# Side-chain replacements in a nanobody designed against a ParE toxin

The target was the ParE toxin of the type II toxin-antitoxin system parDE from Cyclonatronum.

Target sequence: MRVTFQPAAQKEMFESVAYYEQKDHGLGSKFLYEIDSTLSLISAYPESGTLLNAYARRVLLKGFPFGVVYRIYNNQIVILAIMHLRRKPNYWVKRS

Starting nanobody, numbered sequentially along its chain: EVQLVESGGGLVQAGGSLRLSCVASGITISSPWTAWYRQPPGNERDWVATIGKFVISYADSVKGRFTVSRDNAKNTLYLQMNSLEPEDTATYYCWDLRRRIWGQGTLVTVSS

In silico complex, binder last:
């Protein structure tokens, strides 16, 4: 199933990669690896994520305090947020 | 034997362009395991770009100027570097995270 990013989610991902690379060389690449692995899981099993509301689901990232928030729309997976788990729970809900 | 070999480095004037190549042998270059790093003279290696299955990400310092791509038929990772600045002077390395293998590097020198 095709995966697309909302612009705000893509921005969150890039900011987090830069943050982790600043902390330790290669940590940003490891973060991207876990993102890609999680997206592969979601792409293969779109309904495996925990429902957050009527339309959005979440899968937790291995080894990082983040969740991938997504919805299924028009036979595509739309990434709504790459969410740090300590942020406000619903800050992303206006993203479509 | 597993190897990563970078090429395409050289001397270029500021504002110029270069295209670097990283050819893998003994392994298949696959996402998200392949990235570009660079080591400026007298400094540590810095991350430049990673190309994954679903995403591509760049360091802020190169965003908009550098483009990473992959040619699976040639088992090759590319780094297109445009609008080069003297601060881009470094030895550029290809990295395979899963196998923990670095290439030998290719030197890029950007003159003002």
């Amino acid at each position: 199933m095709r995966v697309t990013f909302q612009p705000a989610a893509q921005k969150e991902m890039f900011e987090s990669v830069a943050y982790y690379e600043q902390k330790d060389h290669g940590l940003g690449s490891k973060f991207l690896y876990e993102i890609d692995s999680t997206l592969s899981l979601i792409s293969a099993y779109p309904e495996s994520g925990t429902l957050l509301n009527a339309y959005a689901r979440r899968v937790l990232l291995k080894g990082f305090p983040f969740g991938v928030v997504y919805r299924i729309y028009n036979n595509q997976i739309v990434i709504l947020a790459i969410m740090h788990l300590r942020r406000k729970p619903n800050y992303w809900v206006k993203r479509s | 034997e597993v190897q990563l070999v970078e090429s395409g480095g050289g001397l270029v004037q500021a504002g110029g362009s270069l295209r670097l190549s990283c050819v893998a042998s003994g392994i298949t270059i696959s996402s998200p395991w392949t990235a570009w790093y660079r080591q400026p003279p007298g400094n540590e290696r810095d991350w430049v770009a990673t190309i994954g299955k679903f995403v591509i990400s760049y360091a802020d310092s190169v965003k908009g100027r550098f483009t990473v791509s992959r040619d699976n038929a040639k088992n090759t990772l590319y780094l297109q570097m445009n609008s080069l600045e003297p601060e881009d002077t470094a030895t550029y390395y290809c990295w395979d995270l899963r196998r923990r293998i670095w290439g030998q590097g290719t030197l890029v020198t950007v003159s003002s």

All structures and binding outcomes reported here were predicted computationally, and none was measured.

## CDR2 and the target's helical surface

Our model suggested that A35G/S57R greatly hindered recognition of the target relative to the starting design, which remained the reference. In the binder, A35 of CDR1 had only grazed target S29, while S57 of CDR2 had rested against target F14 and L32. The mutant had no reliable pose. A long, charged arginine may have suited those hydrophobic neighbours poorly, although its effect could not be separated from that of the glycine.

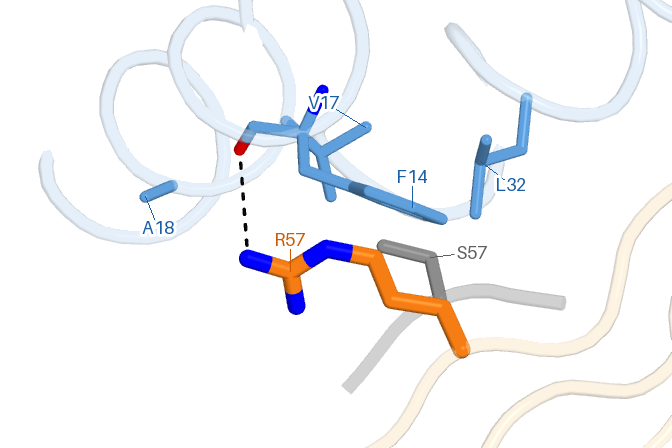
S57R near target F14, V17, A18 and L32, with the old side chain in gray, the new one in orange and target residues in blue. The close-ups each come from a single predicted structure, whose polar contacts are dashed; the text follows the consensus of the predictions, so the two can differ.

The G52N/F54N mutant looked like a large step backward in the predictions and was discarded. Binder G52 had lightly touched target D36, and the ring of F54 had lain against target V3, D36, L39 and S40. No dependable complex emerged, plausibly because a small polar amide could not cover the nonpolar V3 and L39, or because position 52 lacked room for a side chain.

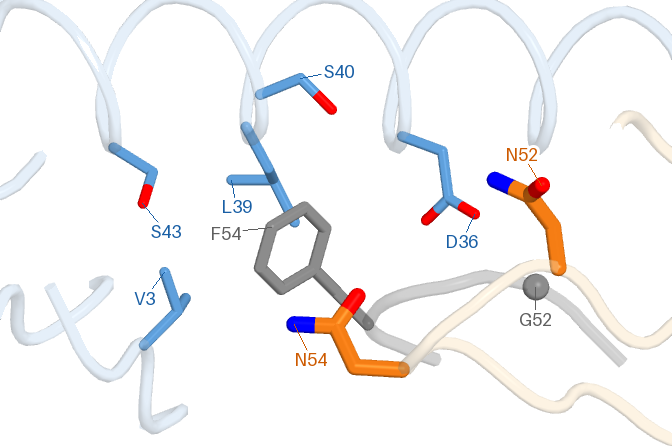
G52N/F54N, laid onto the earlier design's pose, near target V3, D36, L39 and S40.

The predicted affinity of K53R/F54I was far lower than that of the reference, which was retained. Binder K53 had formed a backbone hydrogen bond to target D36, beside the patch covered by F54. Both replacements preserved the general character of the side chain, yet the mutant could not be placed with confidence, and the contacts offered no clear explanation.

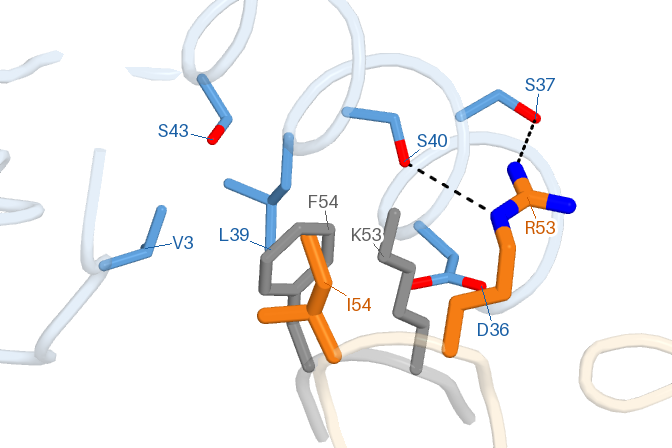
K53R/F54I near target V3, D36, L39 and S40.

## Around target S29, L32, Y33 and D36

For W33K/L97E, the prediction was that binding increased, and this mutant became the reference. Binder K33 kept the tryptophan's contact with target Y33 and also reached D36, whose negative charge may have favored a lysine. In CDR3, L97 had only brushed target S29 and K30, whereas E97 lay against target Y33. The framework contacts also shifted: binder D46 replaced R45 in hydrogen bonding to target H25, W47 gained target S29 and L32, and Y37 lost its bond to S29. Neither replacement could be credited alone.

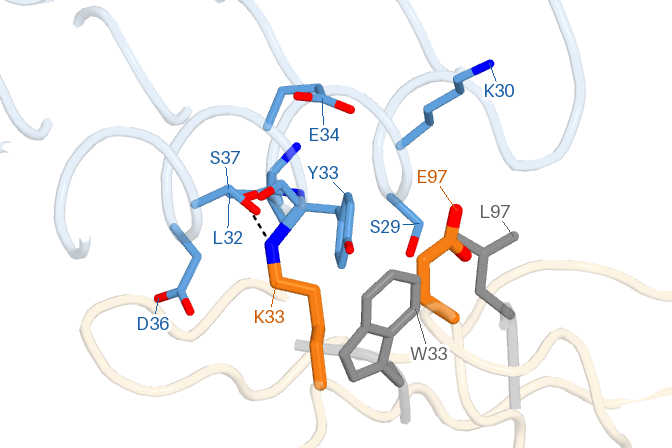
W33K/L97E near target S29, K30, Y33 and D36.

With T50P in place, modelled binding was stronger than for the reference, and the replacement was carried forward. The CDR2 threonine had hydrogen bonded to target S29 and touched L32. Proline gave up that bond but fitted against target S29, L32 and Y33, while the backbone of binder T34 bonded to target Y33. In this setting, broader packing apparently outweighed both the lost bond and a new, unfavorable approach of binder D46 to the likewise acidic target E21.

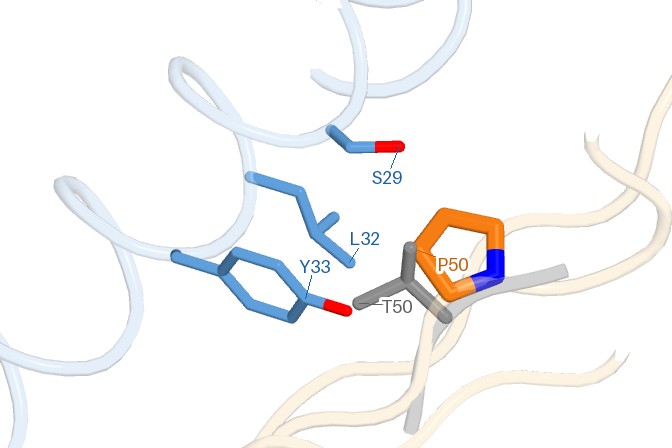
T50P near target S29, L32 and Y33.

Our model suggested that K33F/A35V/R98P enhanced recognition, making it the next reference. Binder K33 had contacted target Y33 and hydrogen bonded to S37; F33 instead spread across target L32, Y33 and D36. In CDR3, P98 met target Y33, whereas R98 had lacked any stable contact. Binder position 35 remained marginal, and P50 lost target S29 and Y33. Nonpolar rings around the target tyrosine offered a plausible explanation, though no replacement was isolated.

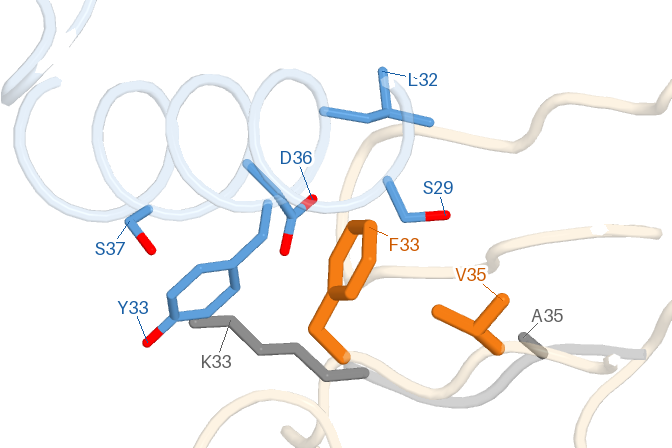
K33F/A35V near target S29, L32, Y33, D36 and S37.

The G52F/S57R mutant appeared to be a major setback in the model, so the reference stood. Binder G52 had been in faint contact with target D36, and S57 had lain against target F14. With two bulky side chains in place of two small ones, no credible pose was obtained. Each position had now been enlarged twice without success, suggesting limited space, although always alongside another replacement.

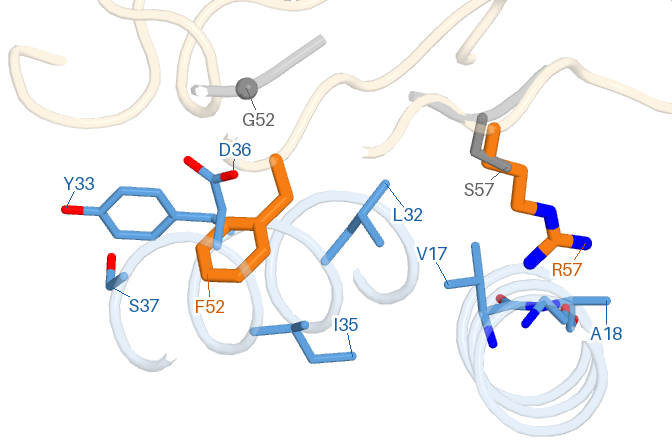
G52F/S57R, laid onto the earlier design's pose, near target F14, V17, L32 and D36.

The computed affinity of F33V/K53T fell far below that of the reference, and the pair was dropped. Binder V33 still touched target L32 and Y33 but no longer reached D36, and P98 lost target Y33. Binder T53 kept the backbone bond to D36 and added another hydrogen bond to it, while Y37 and E97 gained target E21 and S29, respectively. These additions evidently did not compensate, perhaps because valine left the surface around the target tyrosine poorly filled.

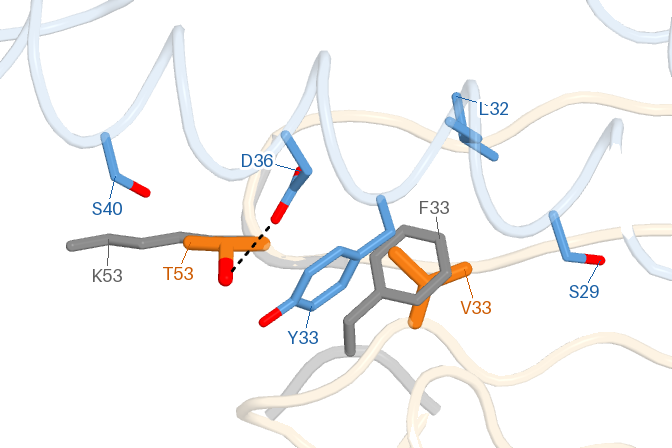
F33V/K53T near target L32, Y33, D36 and S40.

## The nonpolar surface from target V3 to L39

For P32A/V55I, predicted binding rose, and both replacements entered the reference. Neither residue at binder position 32 contacted the target consistently. In CDR2, V55 had touched target M13, L32 and D36; the longer I55 exchanged M13 for I35 and L39 while retaining the backbone bond to D36. Binder E97 also gained a hydrogen bond to target S29 and contact with K30, although W47 lost target E21. Isoleucine plausibly suited these aliphatic neighbours, but an indirect effect of A32 remained possible.

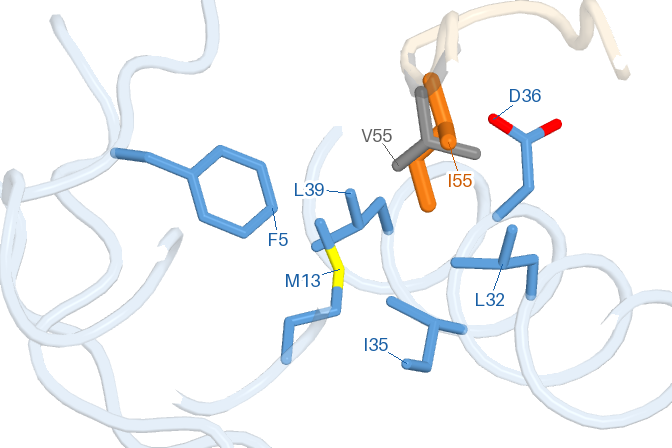
V55I near target M13, L32, I35, D36 and L39.

With K53Q/F54I in place, binding was predicted to be about the same, and the reference was kept. Binder Q53 preserved the backbone bond to target D36 and added a hydrogen bond to S40. Binder I54 held target V3, L39 and S40 but lost the phenylalanine's contact with S43, and W47 lost target V17. An aromatic ring therefore seemed dispensable at position 54, and the earlier K53R/F54I result may have reflected the arginine or the different background.

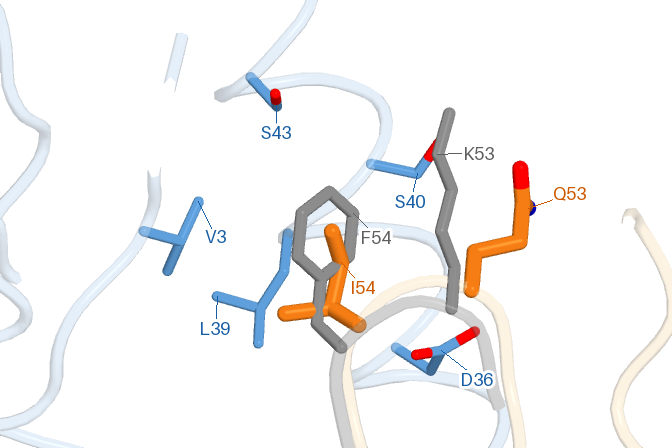
K53Q/F54I near target V3, D36, L39, S40 and S43.

Our model suggested that F33Y/I55P severely impaired recognition, and it was not pursued. Binder F33 had covered target L32, Y33 and D36, and I55 had combined nonpolar packing with a backbone bond to D36. The mutant yielded no trustworthy pose. Proline lacks an amide hydrogen and restricts the backbone, so it may have disrupted that bond, though the tyrosine hydroxyl could also have been difficult to accommodate.

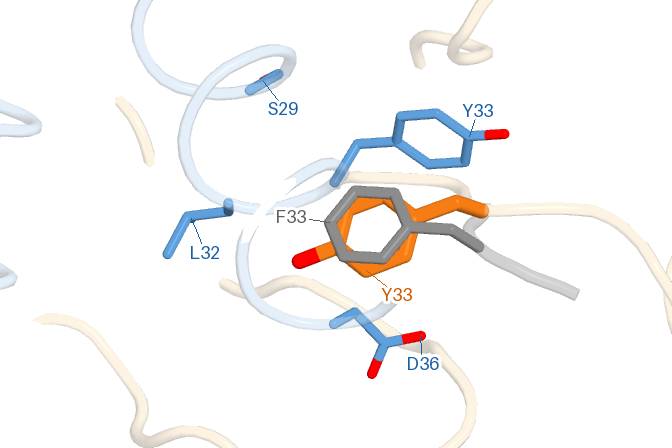
F33Y near target S29, L32, Y33 and D36.

The F54Q/I55R/S57M mutant also looked like a substantial step backward computationally, leaving the reference unchanged. Binder F54 and I55 had together covered target V3, L32, I35 and L39, with S57 against target F14. The model found no convincing complex. Polar and charged groups were probably costly to bury on this surface, and methionine may have crowded position 57.

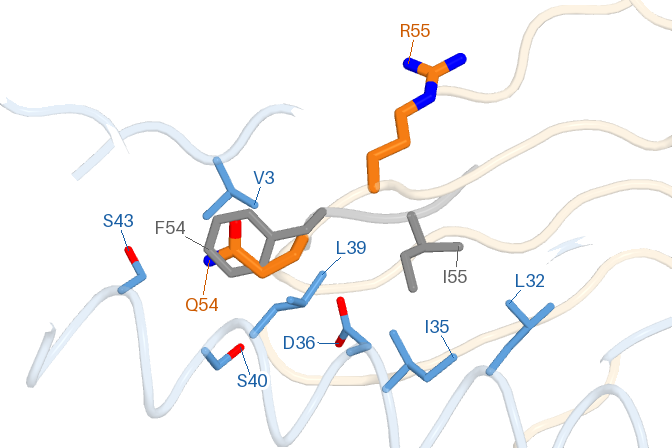
F54Q/I55R near target V3, L32, I35, D36 and L39.

The expected affinity of F54I/P98E was essentially that of the reference, and neither replacement was adopted. Binder I54 retained target V3, L39 and the backbone bond to D36, losing S40 and S43, while K53 picked up S40. Binder E98 contacted target Y33 as proline had. This again suggested that an aliphatic residue could serve at position 54, and that position 98 did not strictly require a ring.

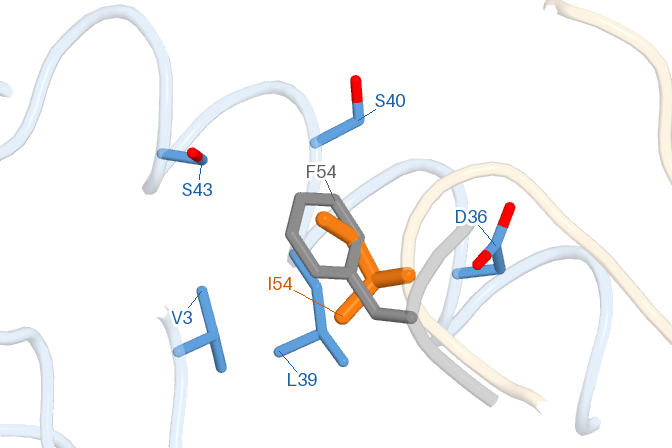
F54I near target V3, D36, L39, S40 and S43.

For T34L/I55V, the model indicated increased binding, and the mutant became the reference. Binder position 34 in CDR1 had no persistent target contact before or after. The restored V55 traded target I35 and L39 for F5 and M13, keeping L32 and D36, and binder W47 regained target E21. Since improvements had accompanied both directions of the valine–isoleucine exchange, either residue seemed acceptable. L34 may have helped indirectly by shaping the binder.

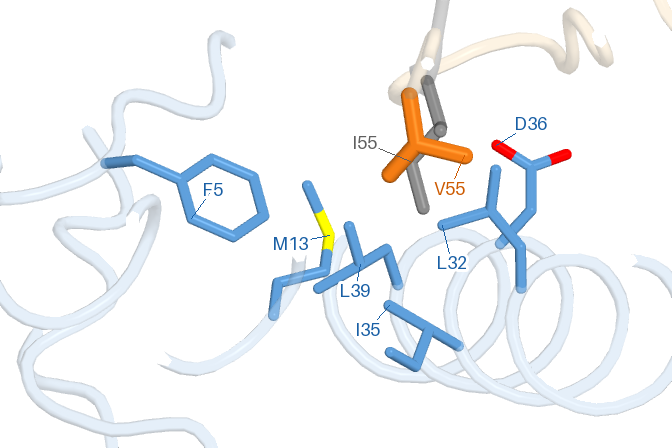
I55V near target F5, M13, L32, I35, D36 and L39.

## The CDR loops and adjoining framework

With T28A in place, computed binding was about the same as for the reference, which kept its threonine. Neither side chain at this CDR1 position engaged the target steadily, consistent with a site outside the interface.

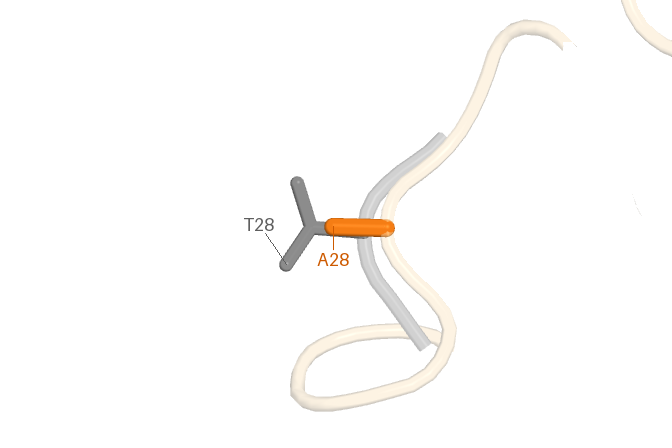
T28A, with no target residue close enough to be drawn.

Our model suggested that P50T/S57G enhanced recognition, and both replacements were kept. Binder P50 had by then touched only target L32; threonine retained that contact and restored the hydrogen bond to S29. Binder G57 merely skimmed target F14 and L32, where serine had pressed against F14. In the framework, Y37, D46 and W47 gained target G26, H25 and S29, respectively, although V55 lost target F5 and M13 and E97 lost its bond to S29. Removing the serine side chain may have let the binder settle differently. Given the earlier gain from T50P, the preference at position 50 probably depended on its surroundings.

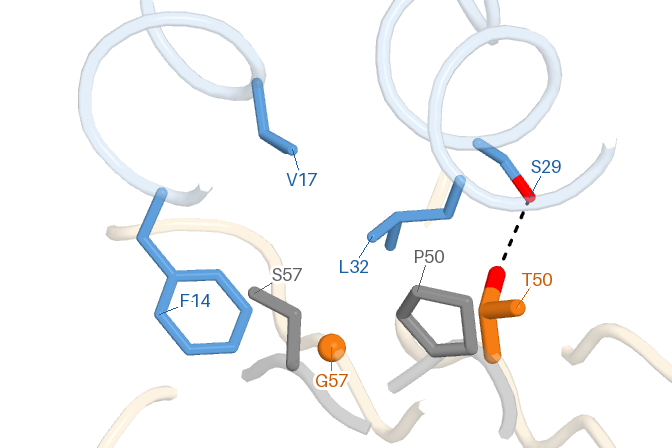
P50T/S57G near target F14, V17, S29 and L32.

The V55A/E97D/P98R mutant looked like a marked step backward in the predictions and was set aside. Binder A55 kept its backbone bond to target D36 but lost L32. The shorter D97 scarcely reached target Y33, and R98 made no lasting contact where proline had met that tyrosine. Framework contacts with target H25 and G26 also disappeared. Thinner packing at several sites probably contributed.

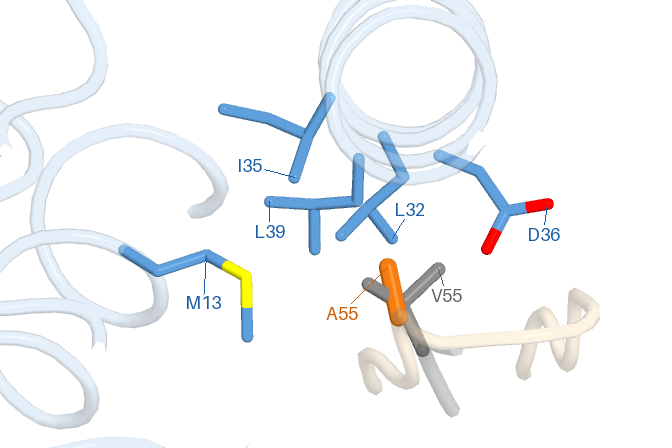
V55A near target M13, L32, I35, D36 and L39.

## What the target wants from a binder

The best design overall was the reference established by P50T/S57G. It carried P32A/W33F/T34L/A35V/S57G/L97E/R98P relative to the start, was predicted to bind far better, and had a confidently modelled interface.

Final sequence: EVQLVESGGGLVQAGGSLRLSCVASGITISSAFLVWYRQPPGNERDWVATIGKFVIGYADSVKGRFTVSRDNAKNTLYLQMNSLEPEDTATYYCWDEPRRIWGQGTLVTVSS

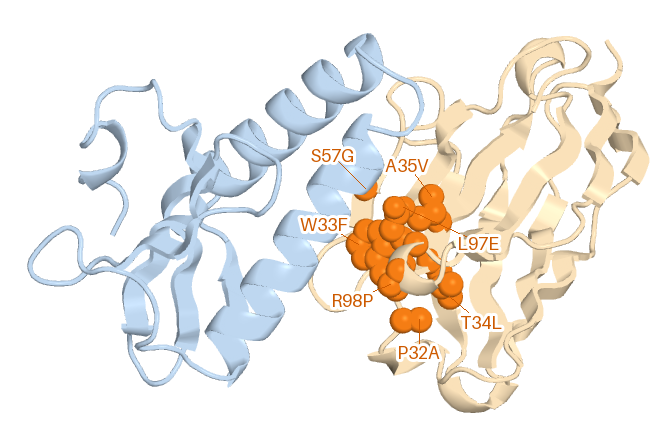
The final complex, with the target in pale blue, the binder in pale orange and side chains differing from the start as orange spheres.

The predictions favored a binder that covered the target's helical surface from S29 to S40. In CDR2, they favored phenylalanine or isoleucine at position 54 against target V3 and L39, valine or isoleucine at 55 against target L32, and backbone hydrogen bonds from positions 53–55 to target D36. Target Y33 was best surrounded by binder F33, E97 and either proline or glutamate at 98. Position 50 accepted threonine or proline according to context. In the framework, W47 spanned target V17, E21, S29 and L32, supported by D46 at target H25 and Y37 at target G26, although these residues were never varied.

The predictions also favored keeping binder positions 52 and 57 small. Because most replacements were made in combination, the features to avoid remained inferences: bulk at those two sites, polar residues at 54, proline, arginine or alanine at 55, and replacements that withdrew packing from target L32 and Y33.